The target is bacterial glycerol-3-phosphate cytidylyltransferase.

Target sequence: MLANETDKHWKIGYVSGSFDLFHIGHLRLLQRAKSRCDFLIAGVLTDELIFKHKGKVPVIPLNERMEIIESIKYVDKVDITTPDIIPKIEAWKKLKFDVMFTGDDHVGELYEEKILNGVGVDLIFFPYTKERSTTGIRKELAK

Starting minibinder: SREIDQMFDFLREAKRELGITPEMYADIAMILVAMLEAGPVTPEEARQALRDSLRIMRDNGVSPENRREFRRRFERAIRKLQ

Computed backbone of the complex, before any changes:
Amino acid sequence: MLANETDKHWKIGYVSGSFDLFHIGHLRLLQRAKSRCDFLIAGVLTDELIFKHKGKVPVIPLNERMEIIESIKYVDKVDITTPDIIPKIEAWKKLKFDVMFTGDDHVGELYEEKILNGVGVDLIFFPYTKERSTTGIRKELAK
Amino acid sequence: SREIDQMFDFLREAKRELGITPEMYADIAMILVAMLEAGPVTPEEARQALRDSLRIMRDNGVSPENRREFRRRFERAIRKLQ
Repeated sequence: MLANETDKHWKIGYVSGSFDLFHIGHLRLLQRAKSRCDFLIAGVLTDELIFKHKGKVPVIPLNERMEIIESIKYVDKVDITTPDIIPKIEAWKKLKFDVMFTGDDHVGELYEEKILNGVGVDLIFFPYTKERSTTGIRKELAK
Repeated sequence: SREIDQMFDFLREAKRELGITPEMYADIAMILVAMLEAGPVTPEEARQALRDSLRIMRDNGVSPENRREFRRRFERAIRKLQ
């Protein structure tokens, strides 16, 4: 979506993530997302959903991850992303966001993208950066 | 996959033309995904998915004319998966 990626602004934006071991990469993602919308909702994944997707339990428990994200000035609302067959669609049904932002190379399962597009949600992927990652922090601590 | 793409093309067109709201679209889309992920689509699975989809449309006020057109397009789309 090269032609429109810098010009468009939405009313309600959504970004989901584990937000474990919060670092500057998380902050810049939230900052970029907020610059593109009036109201930014951050979906924080439950420990169970993170384990299902990544095979690892998060270092920081859900309640603490939520509190940290809630304190970030770019985030207008925090929501819990619970385990479900199609978690992002359930989030959309509840929150009715207009755009989803991600730092990953894709939003999720192929059909999640098709469903979100079909209900009118734009999907915006931010390019990867050389910034810190939770995986990188875990590796440093294990040395 | 090609089957998922074909069924979503059908559903997107139906939403545009037959009075299907975004919420109905999401619910019907989940029915179609469940049907497609169960393996090769059998006639019974297709009939059940159609019944469930039509019930959603009826319960949300979609006209009988548009529900009949949905059925016709659905059946056509299913035949193309063969």

All the structures and effects described here are model predictions, and none has been tested in the lab.

The first step is D5L, in the binder's first helix, where D5 forms a salt bridge with the target's K114. Modeling suggests that the binder loses much of its affinity, and no reliable bound structure emerges. Leucine cannot pair with a lysine's charge, so the salt bridge probably helps anchor this helix. The starting design remains the template, the best design so far, on which each step builds.

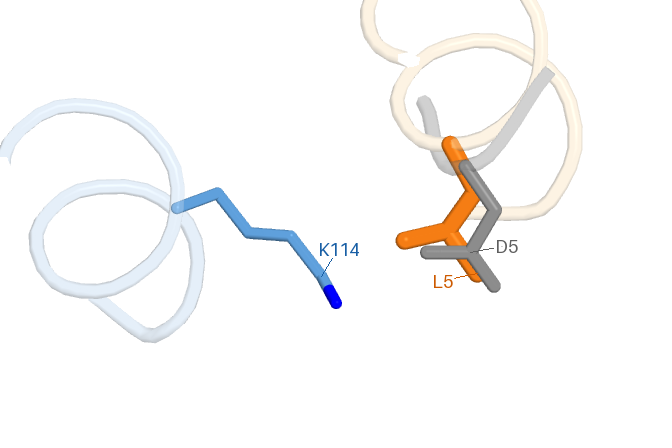
D5L beside the target's K114, with the old side chain in gray, the new one in orange and target residues in blue. In every panel, a dashed line is a polar contact in that particular model; the discussion ignores those that don't recur across predictions.

Next comes Y25F/A29G/M30E, all in the second helix. Y25 rests on the target's I115, G118 and V119, A29 on I115, and M30 on I86. This variant is predicted to engage the target more strongly, and it becomes the template. F25 keeps the tyrosine's partners, G29 only grazes I115, and the binder's I4 leaves the target's K114. E30 lies against I86 and I89 and forms a salt bridge with K93, despite the target's negative E90 nearby. That bridge may help, but this step cannot divide the credit.

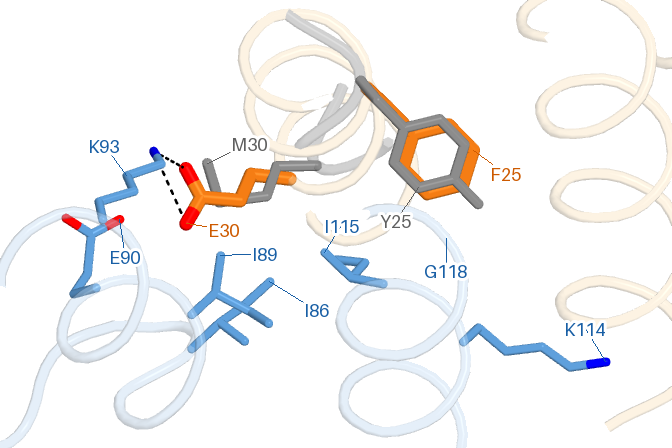
M30E and Y25F with the target's I86, I89, E90, K93, K114, I115 and G118.

E37Q changes a second-helix glutamate that now only brushes the target's Y111. With this mutation, the complex is expected to form more readily, so it joins the template. Q37 packs against Y111 and hydrogen bonds to it. A neutral amide is probably easier than a charged carboxylate to draw out of water and settle beside an aromatic ring.

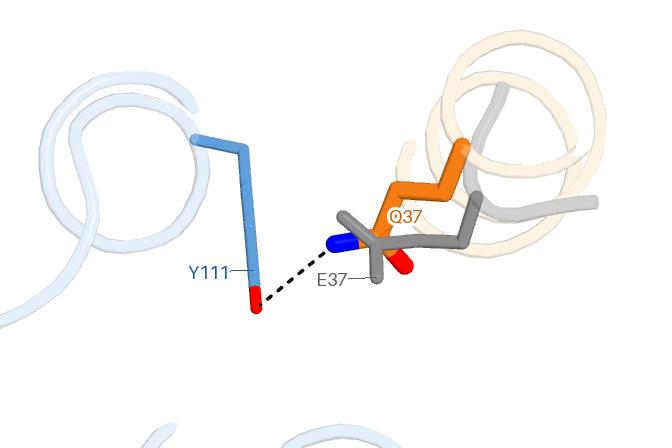
E37Q next to the target's Y111.

E23Y/E30V replaces two acids. E23 lies against the target's W92 and pairs with K96, while E30 touches I86 and I89 and pairs with K93. The modeled interface is far less stable, and the template stays. Y23 contacts W92 and K93 and hydrogen bonds to the K93 backbone, but V30 only skims I115. The binder's I4 trades L110 for K114, A26 leaves W92, and V33 leaves I86. Giving up both salt bridges is a plausible cause.

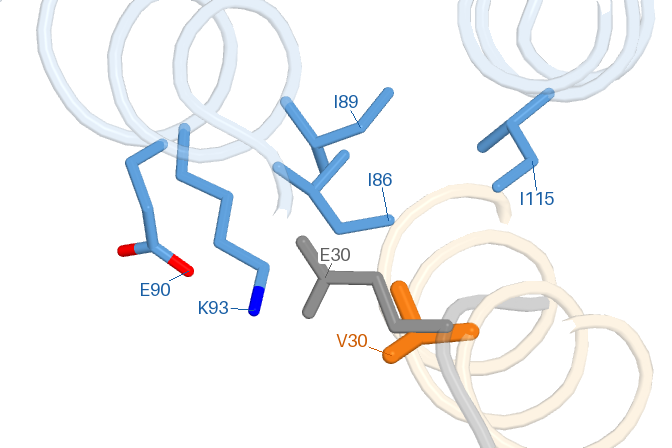
E30V with the target's I86, I89, E90, K93 and I115.

Now for I4Q, in the first helix, where the template's isoleucine sits against the target's L110 and Y111. The prediction is sharply reduced binding, so I4 stays. Glutamine still reaches Y111 but loses L110. A polar amide seems a poor substitute for a branched hydrocarbon on this greasy patch.

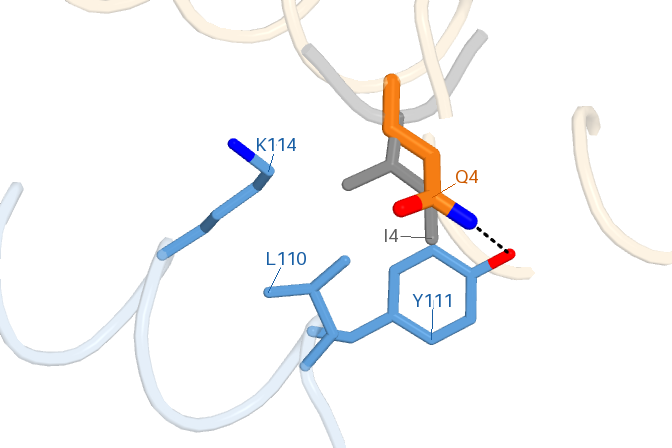
I4Q with the target's L110, Y111 and K114.

F25Y returns a hydroxyl to the ring that covers the target's I115, G118 and V119. Modeling suggests a loss of affinity, and the template keeps F25. Tyrosine makes the same packing contacts and even adds a hydrogen bond to the target's K114 backbone. That bond may not repay the cost of stripping water from the hydroxyl. Because it stands alone, this reversal also suggests that Y25F contributed to the second step's gain.

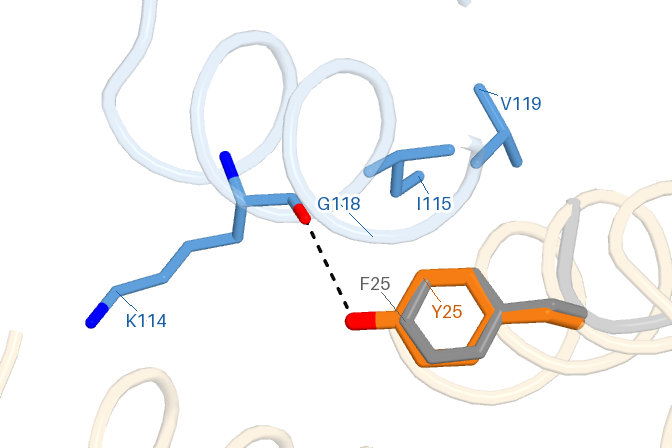
F25Y with the target's K114, I115, G118 and V119.

R12I/K15Q/E30H spans both helices. R12 sits near the target's similarly charged K114, K15 grazes G118, and E30 bridges to K93 beside I86 and I89. The variant is predicted to engage the target far less strongly and is set aside. I12 makes no lasting contact, Q15 hydrogen bonds to the G118 backbone, and H30 rests on I85 and I86. The binder's E23 also stops packing against K96. Losing the bridge to K93 may outweigh any relief from repulsion, though the mutations cannot be separated.

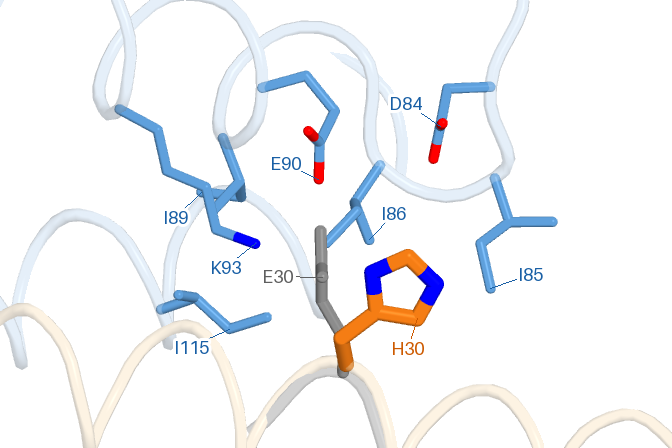
E30H with the target's D84, I85, I86, I89, E90, K93 and I115.

F25T/E30I puts beta-branched residues in place of the ring on the target's I115, G118 and V119 and the glutamate paired with K93. The complex is expected to form far less readily, and the template is unchanged. No trustworthy binding mode is found, so the new contacts are unknown. Threonine covers much less surface than phenylalanine, isoleucine has no charge to offer, and either could be responsible.

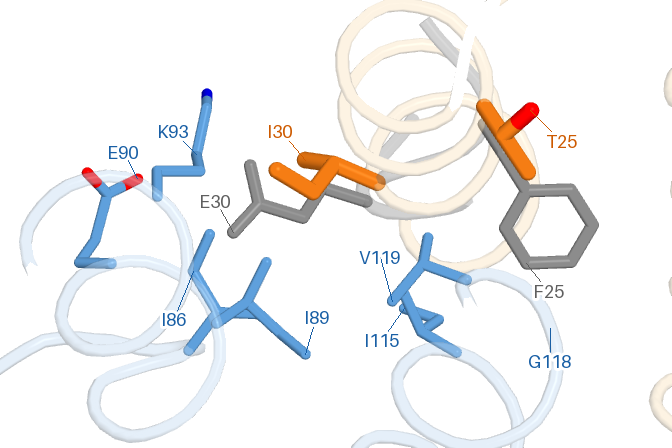
E30I and F25T with the target's I86, I89, E90, K93, I115, G118 and V119.

F8Y adds a hydroxyl to a first-helix ring that lies against the target's K114 and I115. The computed interface is much less stable, so F8 stays. Y8 keeps both contacts and hydrogen bonds to the K114 backbone, while the binder's I4 slips off L110. Fitting in the polar group may disturb the neighboring packing. As at position 25, an extra hydrogen bond does not guarantee a better design.

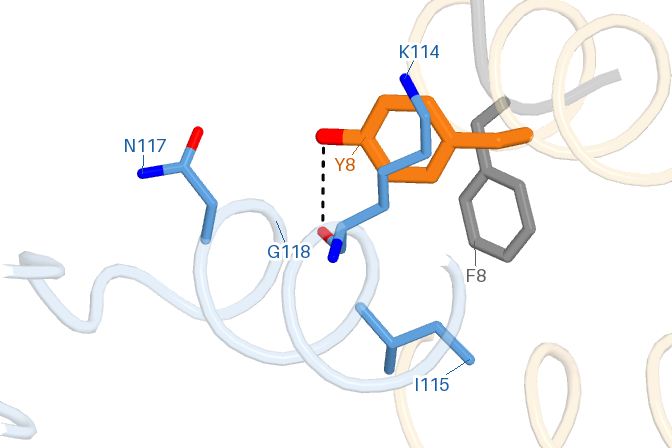
F8Y with the target's K114, I115, N117 and G118.

Next up is D5L/D27I/Q37Y. D5 and D27 form salt bridges with the target's K114 and K93, respectively, and Q37 hydrogen bonds to Y111. The predicted call is a large drop in binding, with no dependable docked structure, and nothing is carried forward. D5L did as much by itself in the starting design, so this says little about D27I or Q37Y.

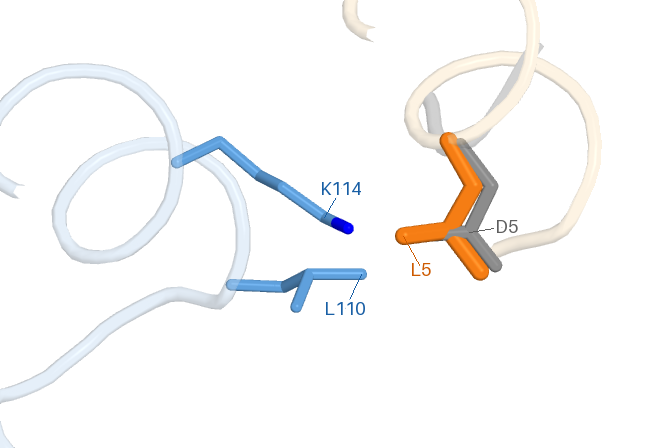
D5L near the target's L110 and K114, with the variant laid onto the template's pose.

E23L/V33A alters two second-helix sites. E23 touches the target's W92 and pairs with K96, and V33 contacts I86 and Y111. Modeling suggests that the binder gains affinity, making this the new template. L23 now leans on K93, presumably along the lysine's hydrocarbon stem, while A33 keeps only Y111. The contacts do not explain the gain, since a salt bridge and some packing disappear. A smaller residue at 33 might let the helix seat better, but neither mutation is tested alone.

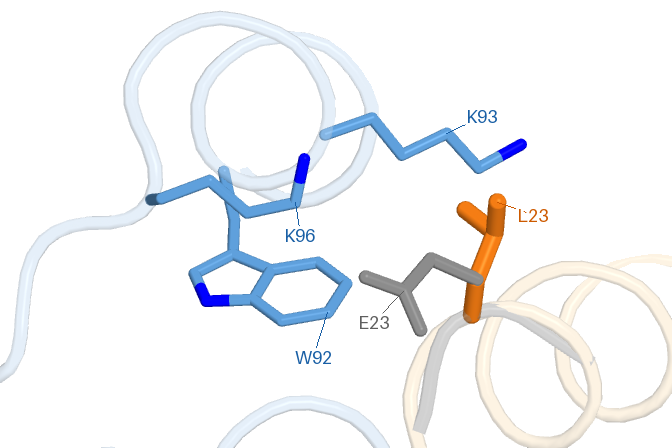
E23L with the target's W92, K93 and K96.

F8R swaps the ring that now touches the target's Y111, K114 and I115 for a long, positive side chain. This variant is predicted to bind far more weakly and is dropped. The model cannot place it on the target with confidence. Arginine would bring a like charge close to K114, and together with F8Y the result suggests that this site needs a nonpolar side chain.

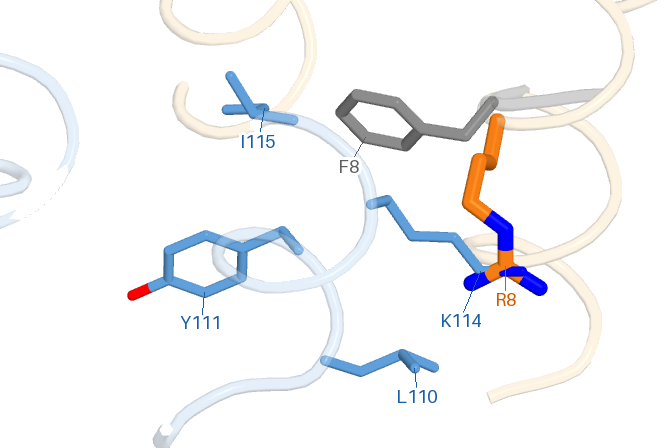
F8R near the target's L110, Y111, K114 and I115, with the variant laid onto the template's pose.

E30R/E75R reverses two charges. E30 pairs with the target's K93, whereas E75, in the fourth helix, has no steady contact. The complex should form much less readily, according to the model, and the template stands. The binder docks differently, with R30 against the target's L21 and H23 and hydrogen bonded to the F22 backbone. R75 still has no stable partner. Repulsion between R30 and K93 may disfavor the original arrangement, though E75R could act indirectly.

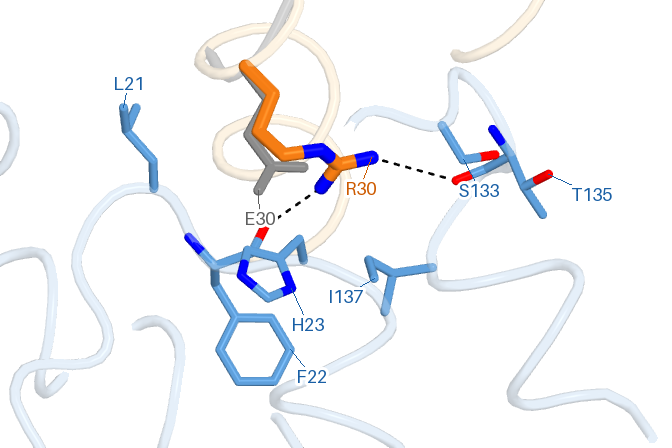
E30R with the target's L21, F22, H23, S133, T135 and I137, with the old binder laid onto the new pose.

Q37R lengthens a residue that, in the current template, packs against the target's Y111 without its earlier hydrogen bond. The modeled interface is about as stable as before, so Q37 is retained. Arginine rests on Y111 too. The position appears to accept a neutral or positive side chain, with no need for that hydrogen bond.

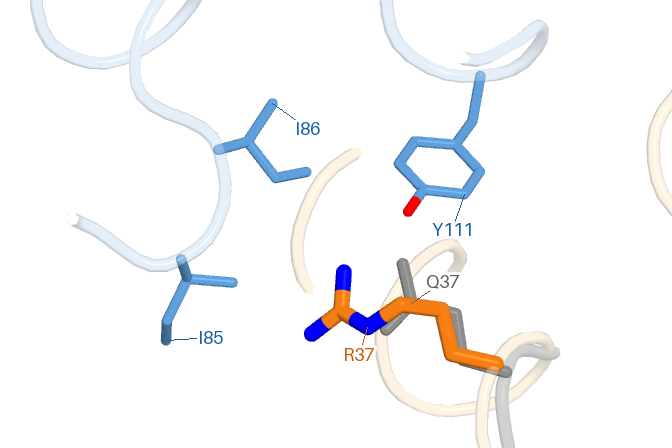
Q37R with the target's I85, I86 and Y111.

On to A26G/E30D/Q37K, along the second helix. A26 touches the target's W92, E30 spans I86, I89 and K93, and Q37 meets Y111. Predicted binding falls steeply, no convincing complex appears, and the template is kept. Glycine removes the methyl group against W92 and can loosen a helix, while aspartate keeps the charge but shortens the reach. Both are likelier culprits than lysine, given that arginine is tolerated at 37.

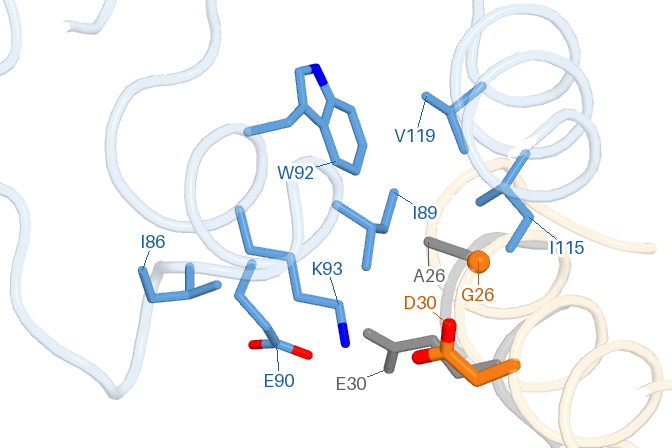
E30D and A26G with the target's I86, I89, E90, W92, K93, I115 and V119.

In Q6R/L23E/Q37K, Q6 starts with no steady target contact, L23 lies on the target's K93, and Q37 on Y111. Modeling suggests that the binder roughly retains its affinity, and the template does not change. R6 finds no lasting partner, E23 recovers W92 and the salt bridge with K96, and K37 packs against Y111. Unless opposing effects cancel, leucine and glutamate serve similarly at 23, hinting that V33A mattered in the earlier pair.

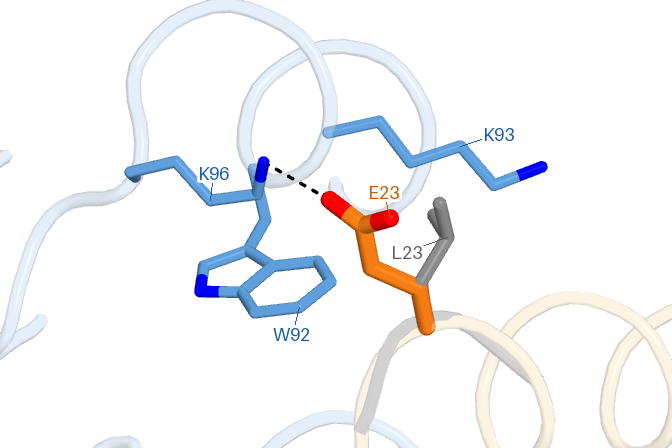
L23E with the target's W92, K93 and K96.

E30P/A33Q changes the glutamate that meets the target's I86, I89 and K93 and the alanine against Y111. The variant is predicted to engage the target less strongly and is not adopted. P30 touches I115, and Q33 touches both Y111 and I115. The binder's L23 moves from K93 to W92, A26 picks up I89, and R12 moves away from K114. These changes may not make up for a lost salt bridge and a proline within a helix.

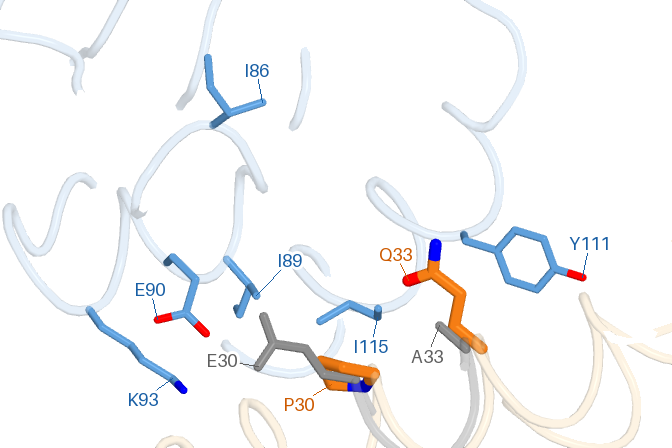
E30P and A33Q with the target's I86, I89, E90, K93, Y111 and I115.

F25Y/Q37E/N66S alters the ring on the target's I115, G118 and V119, the glutamine on Y111, and a fourth-helix asparagine with no steady contact. The complex is expected to form less readily, so the template holds. Y25 again hydrogen bonds to the K114 backbone, E37 hardly reaches Y111, and S66 stays clear of the interface. The loss fits the earlier single comparisons, which favored phenylalanine at 25 and glutamine at 37.

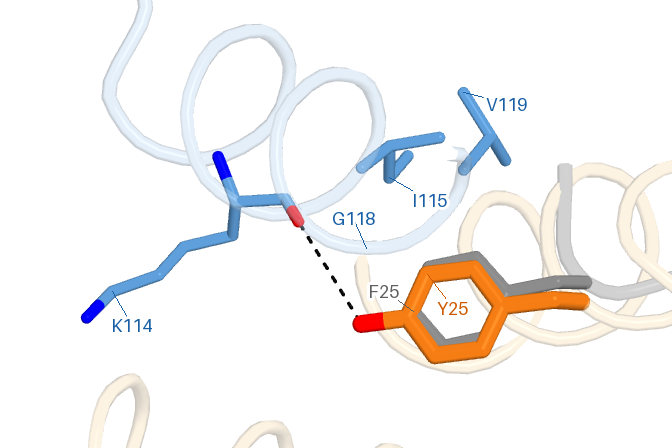
F25Y against the target's K114, I115, G118 and V119.

The best design overall carries E23L/Y25F/A29G/M30E/V33A/E37Q. It has a confidently modeled interface and is predicted to bind far better than the starting design.

Final sequence: SREIDQMFDFLREAKRELGITPLMFADIGEILAAMLQAGPVTPEEARQALRDSLRIMRDNGVSPENRREFRRRFERAIRKLQ

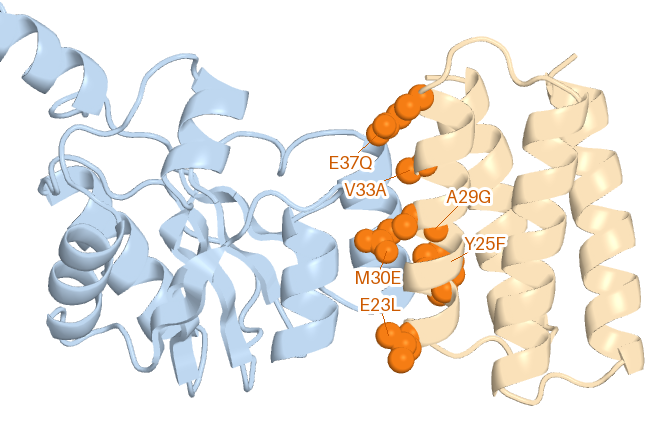
The whole final complex, with the target in pale blue, the binder in pale orange and side chains that differ from the start as orange spheres.

For this target, the predictions favor two binder helices that combine nonpolar packing with acids placed against lysines. On the first helix, they favor isoleucine at 4 against the target's L110 and Y111, aspartate at 5 for K114, and phenylalanine at 8 against Y111, K114 and I115. On the second, they favor phenylalanine at 25 over I115, G118 and V119, and glutamate at 30 reaching across I86 and I89 to K93. Every replacement of E30 scores as a predicted loss, although each comes with other mutations. The binder's P22 and A26 against W92, and D27 paired with K93, round out the interface but are never tested alone.

There appears to be more freedom at 23, where leucine or glutamate fits, and at 37, where glutamine, arginine or lysine can lie against Y111. A small residue at 33 may help. The predictions argue against leucine in place of D5, an acid at 37, and polar groups at 4, 8 or 25, even when a tyrosine at 8 or 25 offers a new hydrogen bond.